Client: The target is a phage tail terminator family protein from Eubacteriales: MLNDILNAVTVRLNELFGENYTIYTDKAGQEFQKPCFFVRISETSERPTIGRRYFRRTGIAIQYFPIEKSSREENQVLDILMEGMESVALENGRQLSGTNRKSGAEEGILTFYVNYDQFIVKEKEEAPMEELEMKGGIV
My starting minibinder is: SNPNLTPKEFIMLVKEVLEEAPDDLELLKQVLKVIDDYGLTEKEAKKYRKKVEKAIKEEEAKQ

The predicted pose of the binder on its target:
């Protein structure tokens, strides 16, 4: 689930950087308290492999918003991200390996990219929904 | 329910990849990068990592 991965990334960022860094996943109508990270899904894709198994790629972008822009500080943050996002733990304790870690700048903002990839199985959709409206006495 | 594969299901996928798509370099590399995420025993992980690495080397040698 995409939100499970977002949560795992948020928890990992908190472990790496601590309380002094606010972590946001939603930009809507908010003032950002700096320093902070904004975390979003940058890519989602699936490709079939064999049978009902798919390779799902979840791309994550982490933007860093400092109080004052500093190349030295940005390099330190990037070093921590490169090492620290090598894997994350889902809520159920399962590890996801981070791949294709890279950095860049989006509109001058330091942005770190990482993929969390999974092989998944998709089951057949359940039988068509029963007609609930036609059953008398259904609560 | 968990859409991710169990250890046995992942091993089955790896075997099928090696048999049916040994020339899919991207897929082989993707298997290798996430092989530690599926709870394989140390023996299982070593066995299948070695097989996938061999398939990658053989496919790269065809360049």
């Amino acid at each position: 689930m995409l939100n499970d991965i977002l949560n795992a990334v948020t928890v990992r960022l908190n472990e790496l950087f601590g309380e002094n860094y606010t972590i946001y996943t939603d930009k809507a109508g908010q003032e950002f308290q700096k320093p902070c990270f904004f975390v979003r899904i940058s890519e989602t894709s699936e490709r079939p492999t064999i049978g009902r198994r798919y390779f799902r790629r979840t791309g994550i972008a982490i933007q860093y918003f400092p109080i004052e822009k500093s190349s030295r500080e940005e390099n330190q943050v990037l070093d921590i991200l490169m090492e620290g996002m090598e894997s994350v733990a889902l809520e159920n304790g399962r590890q996801l390996s981070g791949t294709n870690r890279k950095s860049g700048a989006e509109e001058g903002i330091l942005t770190f990219y990482v993929n969390y990839d999974q092989f998944i199985v998709k089951e057949k959709e359940e039988a068509p929904m029963e007609e609930l409206e036609m059953k008398g006495g259904i609560v | 329910s968990n859409p991710n594969l169990t250890p046995k299901e992942f091993i089955m996928l790896v075997k099928e990849v090696l048999e049916e798509a040994p020339d899919d370099l991207e897929l082989l590399k993707q298997v290798l990068k996430v092989i530690d995420d599926y709870g394989l025993t140390e023996k299982e992980a070593k066995k299948y990592r070695k097989k996938v690495e061999k398939a990658i080397k053989e496919e790269e040698a065809k360049q």

Consultant: All structures and effects on binding here are a model's predictions, presumably reasonable but not measured.

Client: Can I order Leu5 to Met with Glu20 to Leu without worrying about losing binding?

Consultant: No, predicted binding drops sharply. The binder's Leu5 rests against target Arg53, Phe119 and Ile120, while Glu20 only grazes target Ile50. The variant has no reliable docking position, and neither replacement can be singled out.

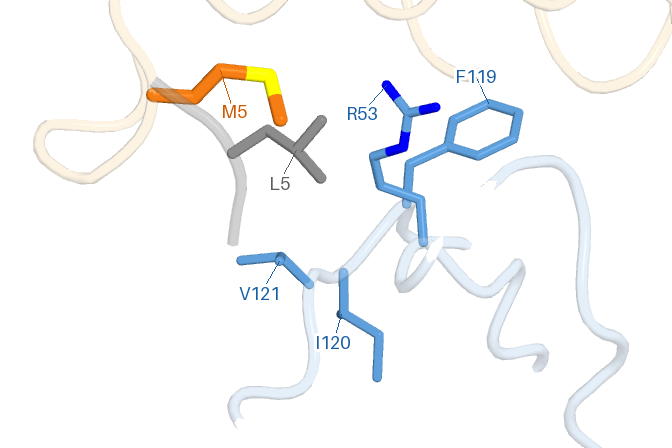
Leu5 to Met overlaid on the earlier pose near Arg53, Phe119 and Ile120, with the old side chain gray, the new one orange and target residues blue. Only one of the repeated predictions is pictured each time, with dashes for its possible hydrogen bonds; the text goes by what most predictions agree on, which may be fewer bonds.

Client: I need a binder at least as good as the current lead. Does Glu16 to Leu clear that bar?

Consultant: No, it is predicted to fall far short. Glu16 lies against target Ile50 and forms a salt bridge with Arg53. Leucine cannot pair with that charge, which may be why no convincing pose emerges.

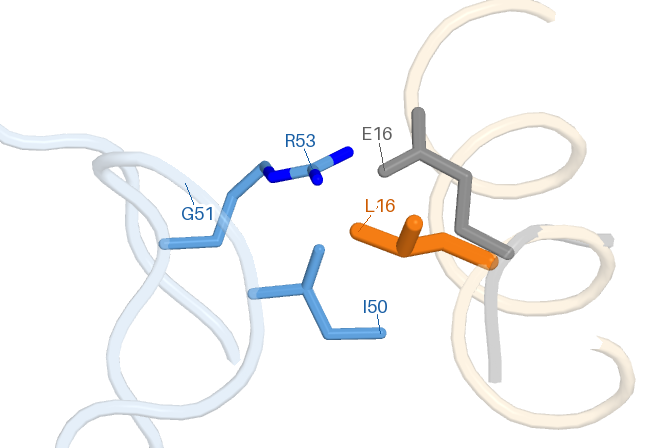
Glu16 to Leu overlaid on the earlier pose near target Ile50 and Arg53.

Client: Evaluate Leu5 to Phe with Glu16 to Gln: better, worse or equivalent?

Consultant: A much worse binder, by prediction, again without a dependable pose. The ring could crowd Leu5's site, and glutamine removes the charge facing target Arg53. Either might be responsible.

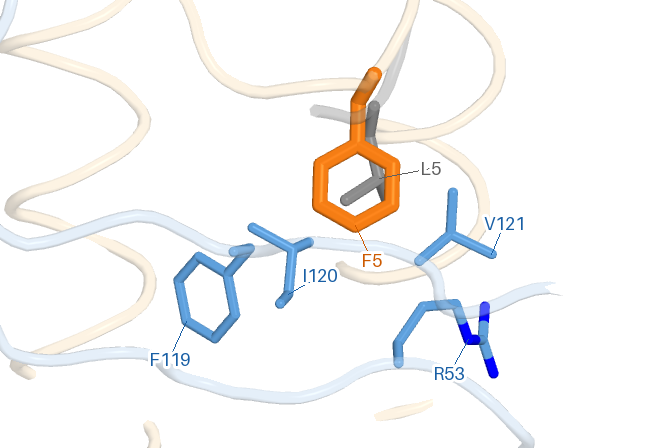
Leu5 to Phe overlaid on the earlier pose near target Arg53, Phe119 and Ile120.

Client: Does Glu26 to Met with Tyr38 to Trp leave affinity intact?

Consultant: No, predicted affinity drops. Glu26's salt bridge to target Arg47 disappears, as does the one from binder Asp24. Tryptophan still leans on target Arg94, but loses tyrosine's hydrogen bond to the Phe119 backbone. Any of these polar losses could contribute.

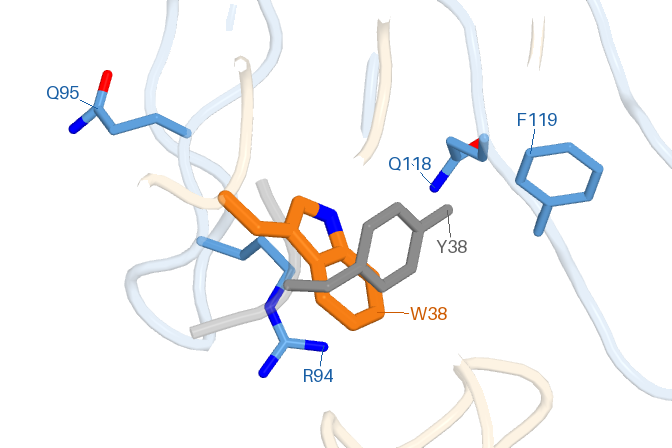
Tyr38 to Trp beside target Arg94 and Phe119.

Client: Does Asp37 to Glu compromise recognition of the target?

Consultant: Yes, severely, in the model. Asp37, on the binder's second helix, nestles against target Gln95, Leu96 and Ser97, hydrogen bonding to Gln95 and Ser97. Glutamate keeps the charge but holds no lasting contact, suggesting that side-chain length is critical.

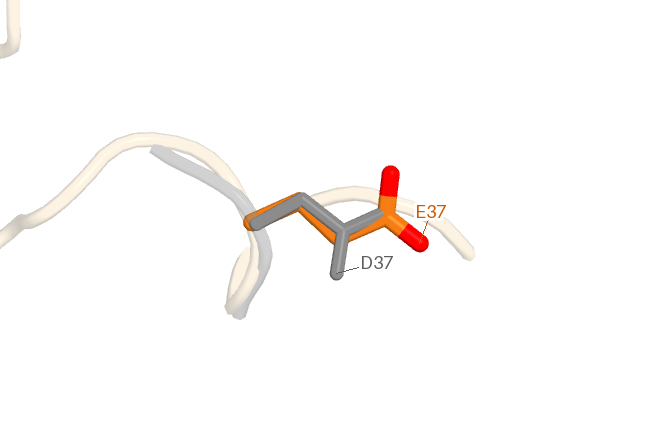
Asp37 to Glu, with the old binder overlaid on the new pose and no target residue close enough to draw.

Client: Can I safely order Leu27 to Tyr with Val34 to Ala?

Consultant: No, expect much weaker binding. Leu27 and Val34 both press on target Phe119, and also on Thr49 and Asp117 respectively. The binder now docks differently, with Tyr27 against target Ile50 and Arg53, and Ala34 just brushing Ile50. The nonpolar fit around Phe119 seems disrupted.

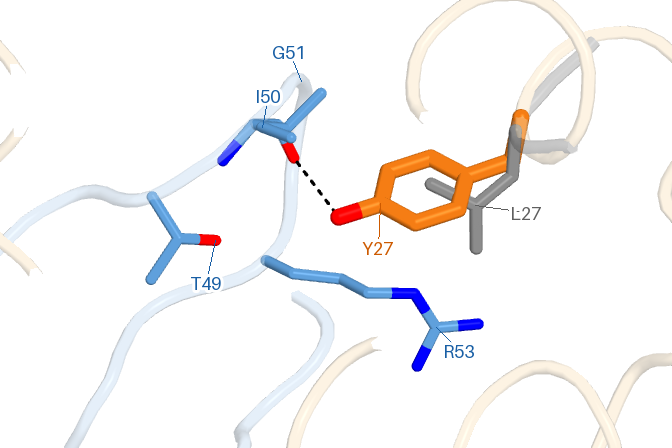
Leu27 to Tyr near target Ile50 and Arg53, with the old binder overlaid on the new pose.

Client: Does Asp37 to His at least match the current lead?

Consultant: No, the prediction puts it far below. Histidine touches target Ser97 but makes none of aspartate's hydrogen bonds. As with glutamate, a larger side chain apparently cannot reproduce their geometry.

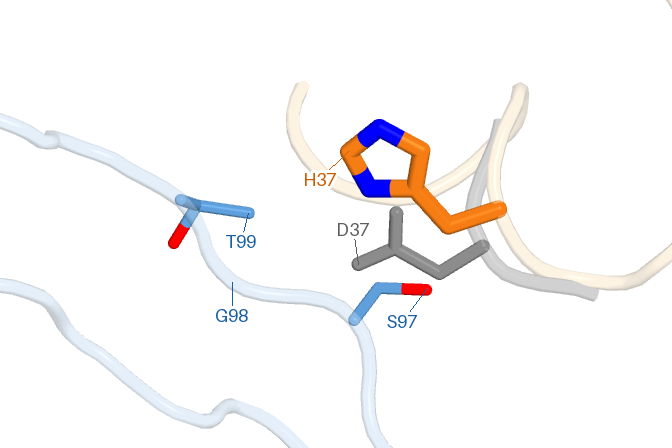
Asp37 to His near target Ser97 and Thr99, with the old binder overlaid on the new pose.

Client: How does Leu5 to Tyr rate?

Consultant: Much worse in the model, with no trustworthy pose. This replacement comes alone, so position 5 itself is sensitive. The site between target Arg53, Phe119 and Ile120 probably suits leucine's compact, branched shape.

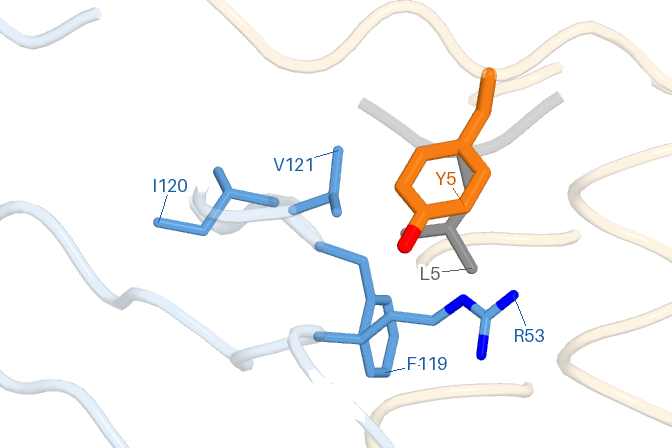
Leu5 to Tyr near target Arg53, Phe119 and Ile120.

Client: Does affinity survive Glu26 to Val with Val34 to Met?

Consultant: Not fully: computed affinity falls. Methionine keeps valine's contacts and also reaches target Phe55 and Gln118. However, Val26 cannot form the salt bridge to Arg47, and binder Asp37 sits less snugly against Ser97. Either replacement could be the cause.

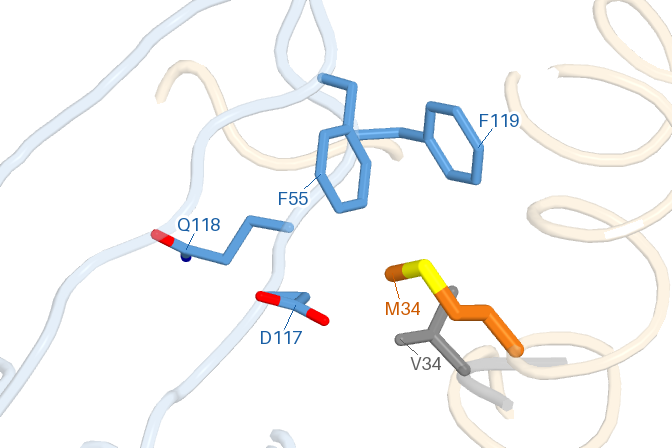
Val34 to Met among target Phe55, Asp117, Gln118 and Phe119.

Client: Does Leu27 to Tyr alone compromise recognition?

Consultant: Yes, predicted recognition suffers greatly. The pose shifts again, and position 27 leaves target Thr49 and Phe119 for Ile50 and Arg53. A hydrogen bond to the Ile50 backbone does not compensate. Tyrosine is probably too bulky for leucine's place.

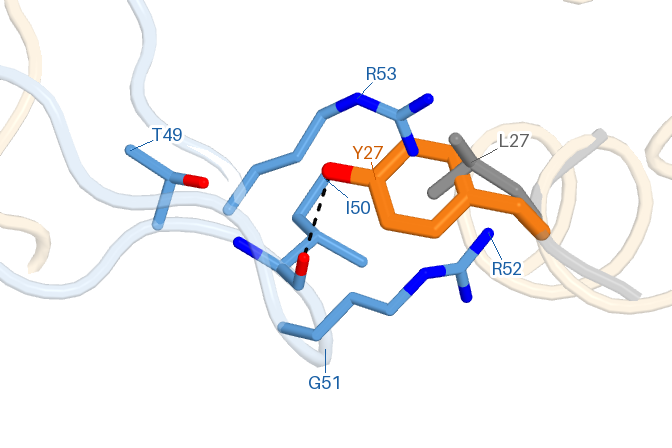
Leu27 to Tyr near target Thr49, Ile50 and Arg53, with the old binder overlaid on the new pose.

Client: Can I order Leu32 to Ala without losing binding?

Consultant: Yes, predicted binding improves, making this the current lead. Neither residue at this second-helix position stays in touch with the target, so contacts do not explain the gain.

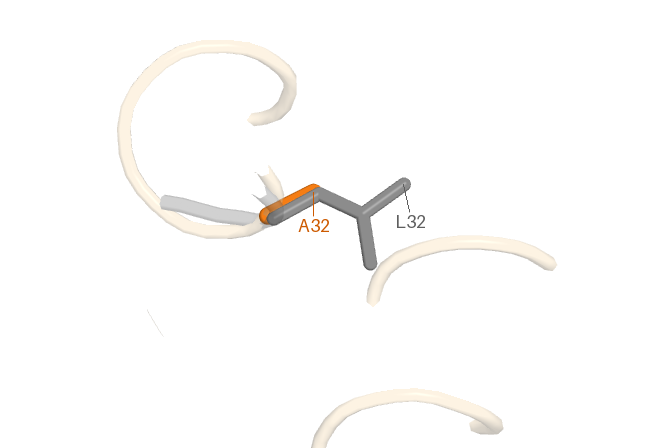
Leu32 to Ala, with no target residue close enough to draw.

Client: Is Pro3 to Arg at least as good as the current lead?

Consultant: Yes, it is predicted to surpass it and becomes the current lead. Position 3, in the binder's short strand, keeps its backbone hydrogen bond to target Val121 and adds a salt bridge to Glu123. Binder Ser1 now pairs with the Glu123 backbone, and Asn2 settles against Ile120 and Lys122. Removing proline's rigid ring may help the strand lie along the target.

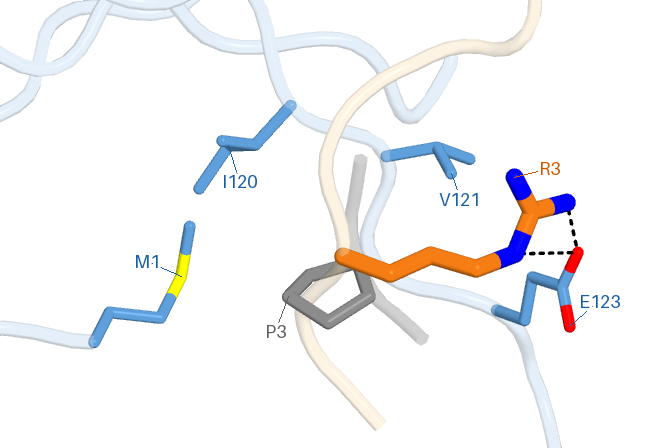
Pro3 to Arg beside target Val121 and Glu123.

Client: Evaluate Glu20 to Phe.

Consultant: About equivalent, by prediction, so the current lead stays. Glu20, on the first helix, only skims target Ile50, and phenylalanine finds no steady partner. Little seems to be lost or gained.

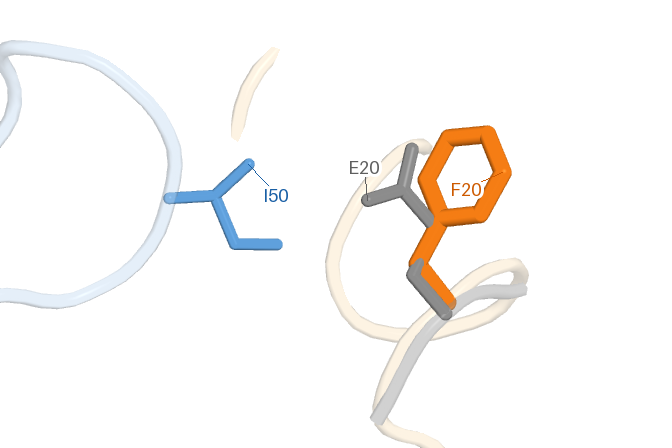
Glu20 to Phe near target Ile50.

Client: Does Leu13 to Phe with Asp36 to Pro leave affinity intact?

Consultant: Predicted affinity actually increases, and both enter the current lead. Phe13 keeps leucine's contacts with target Arg53 and Phe119 and extends to Thr49, while Pro36 remains peripheral, near Gln95 and Ser97. Binder Gln30 gains a hydrogen bond to target Arg47 as Glu26 loses its salt bridge there. Fuller packing by the ring is a plausible reason, but proline may contribute too.

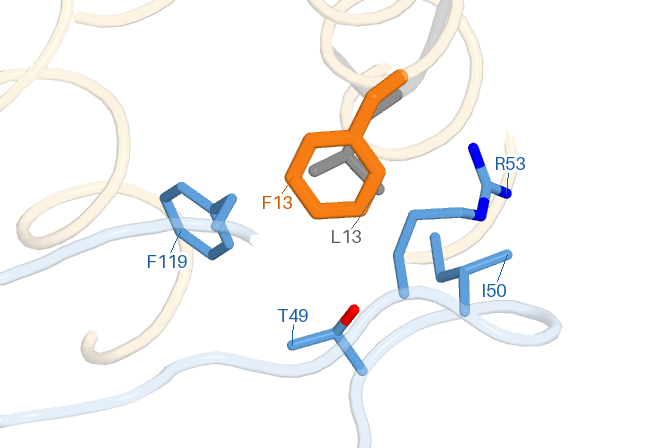
Leu13 to Phe among target Thr49, Arg53 and Phe119.

Client: Does Phe13 to Glu with Leu27 to Tyr compromise recognition?

Consultant: Yes, badly, according to the model. Glu13 hydrogen bonds to target Thr49 and forms a salt bridge with Arg53, but binder Glu16 loses its own. Tyr27 abandons Phe119 for Arg47 and Phe55. That tyrosine is already damaging alone, so glutamate's share is unclear.

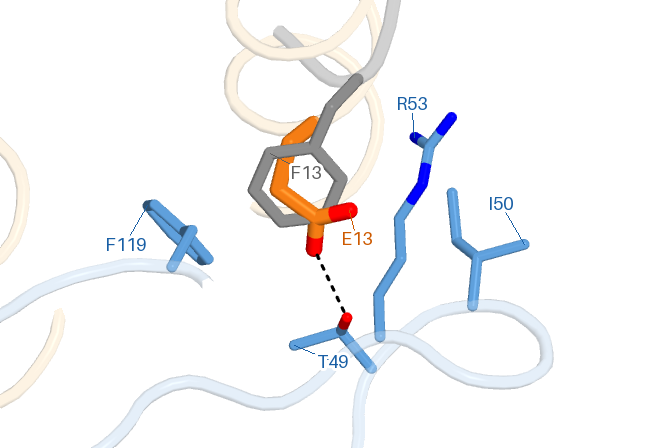
Phe13 to Glu among target Thr49, Arg53 and Phe119.

Client: Can I order Ser1 to Glu with Arg3 to Met without losing binding?

Consultant: Yes, predicted binding holds about steady, and the current lead stays. Both positions lose their bonds to target Glu123, but Met3 keeps the backbone link to Val121. New hydrogen bonds from binder Asn4 and Tyr38 to target Arg94 may offset the losses.

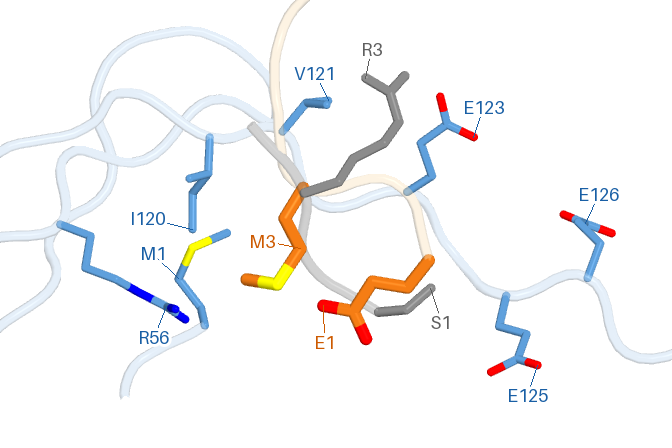
Ser1 to Glu and Arg3 to Met near target Val121 and Glu123.

Client: Does Arg3 to Leu meet the current lead's standard?

Consultant: Yes, it roughly matches it in the prediction, without displacing it. Leucine keeps the backbone bond to target Val121 and rests against Glu123. Arginine's salt bridge therefore looks dispensable.

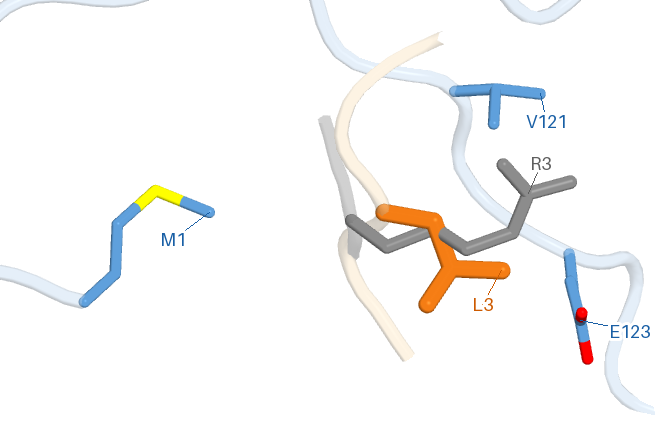
Arg3 to Leu beside target Val121 and Glu123.

Client: Evaluate Arg3 to Pro with Val34 to Ile.

Consultant: A worse binder, as modelled. Isoleucine adds a contact with target Gln118. Proline keeps the Val121 bond, but the Glu123 salt bridge goes, and binder Ser1 and Asn2 lose their hold on Glu123, Ile120 and Lys122. This fits proline hindering the strand, though isoleucine may share responsibility.

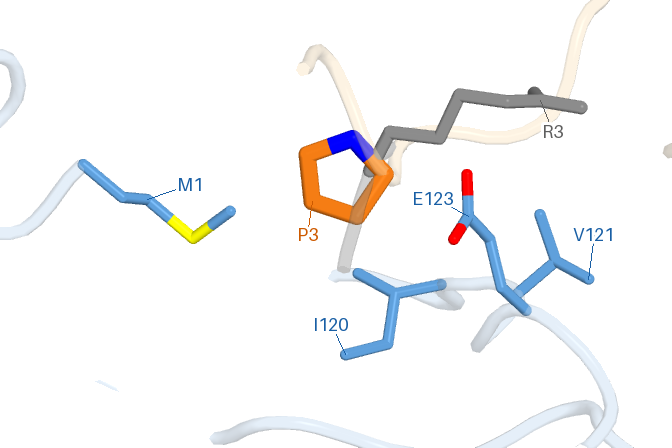
Arg3 to Pro near target Met1, Ile120 and Val121.

Client: Which design is best overall?

Consultant: The one carrying Pro3 to Arg, Leu13 to Phe, Leu32 to Ala and Asp36 to Pro. It is predicted to bind far better than the start, with a confidently modelled interface: SNRNLTPKEFIMFVKEVLEEAPDDLELLKQVAKVIPDYGLTEKEAKKYRKKVEKAIKEEEAKQ

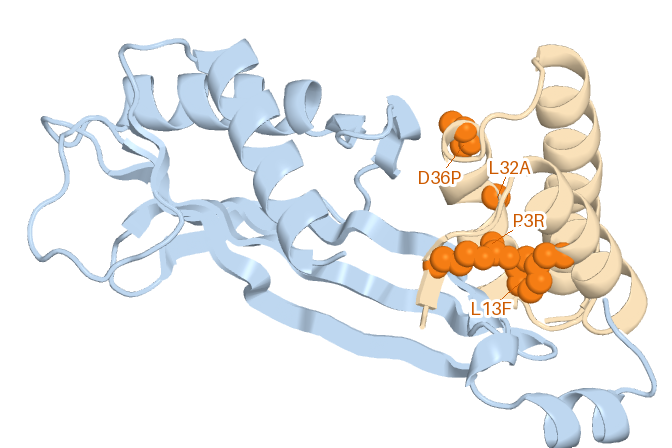
The final complex, with the target pale blue, the binder pale orange and side chains that differ from the start as orange spheres.

Client: What does this target want from a binder?

Consultant: The predictions favor well-fitted nonpolar side chains around target Phe119: the binder's Leu5, Phe13, Leu27, Val31 and Val34. Beside that patch, they favor a negative charge at 16 for target Arg53, and short Asp37 for hydrogen bonds to Gln95 and Ser97. Tyr38, bonded to the Phe119 backbone, is probably worth keeping. The binder's strand should pair with target Val121, with arginine, leucine or methionine at 3. Alanine is preferred to leucine at 32, for reasons the contacts leave open.

They disfavor tyrosine at 5 or 27, leucine at 16, glutamate or histidine at 37, and proline at 3. Extra contacts are no guarantee of better predicted binding, especially when the pose shifts or existing polar bonds are lost.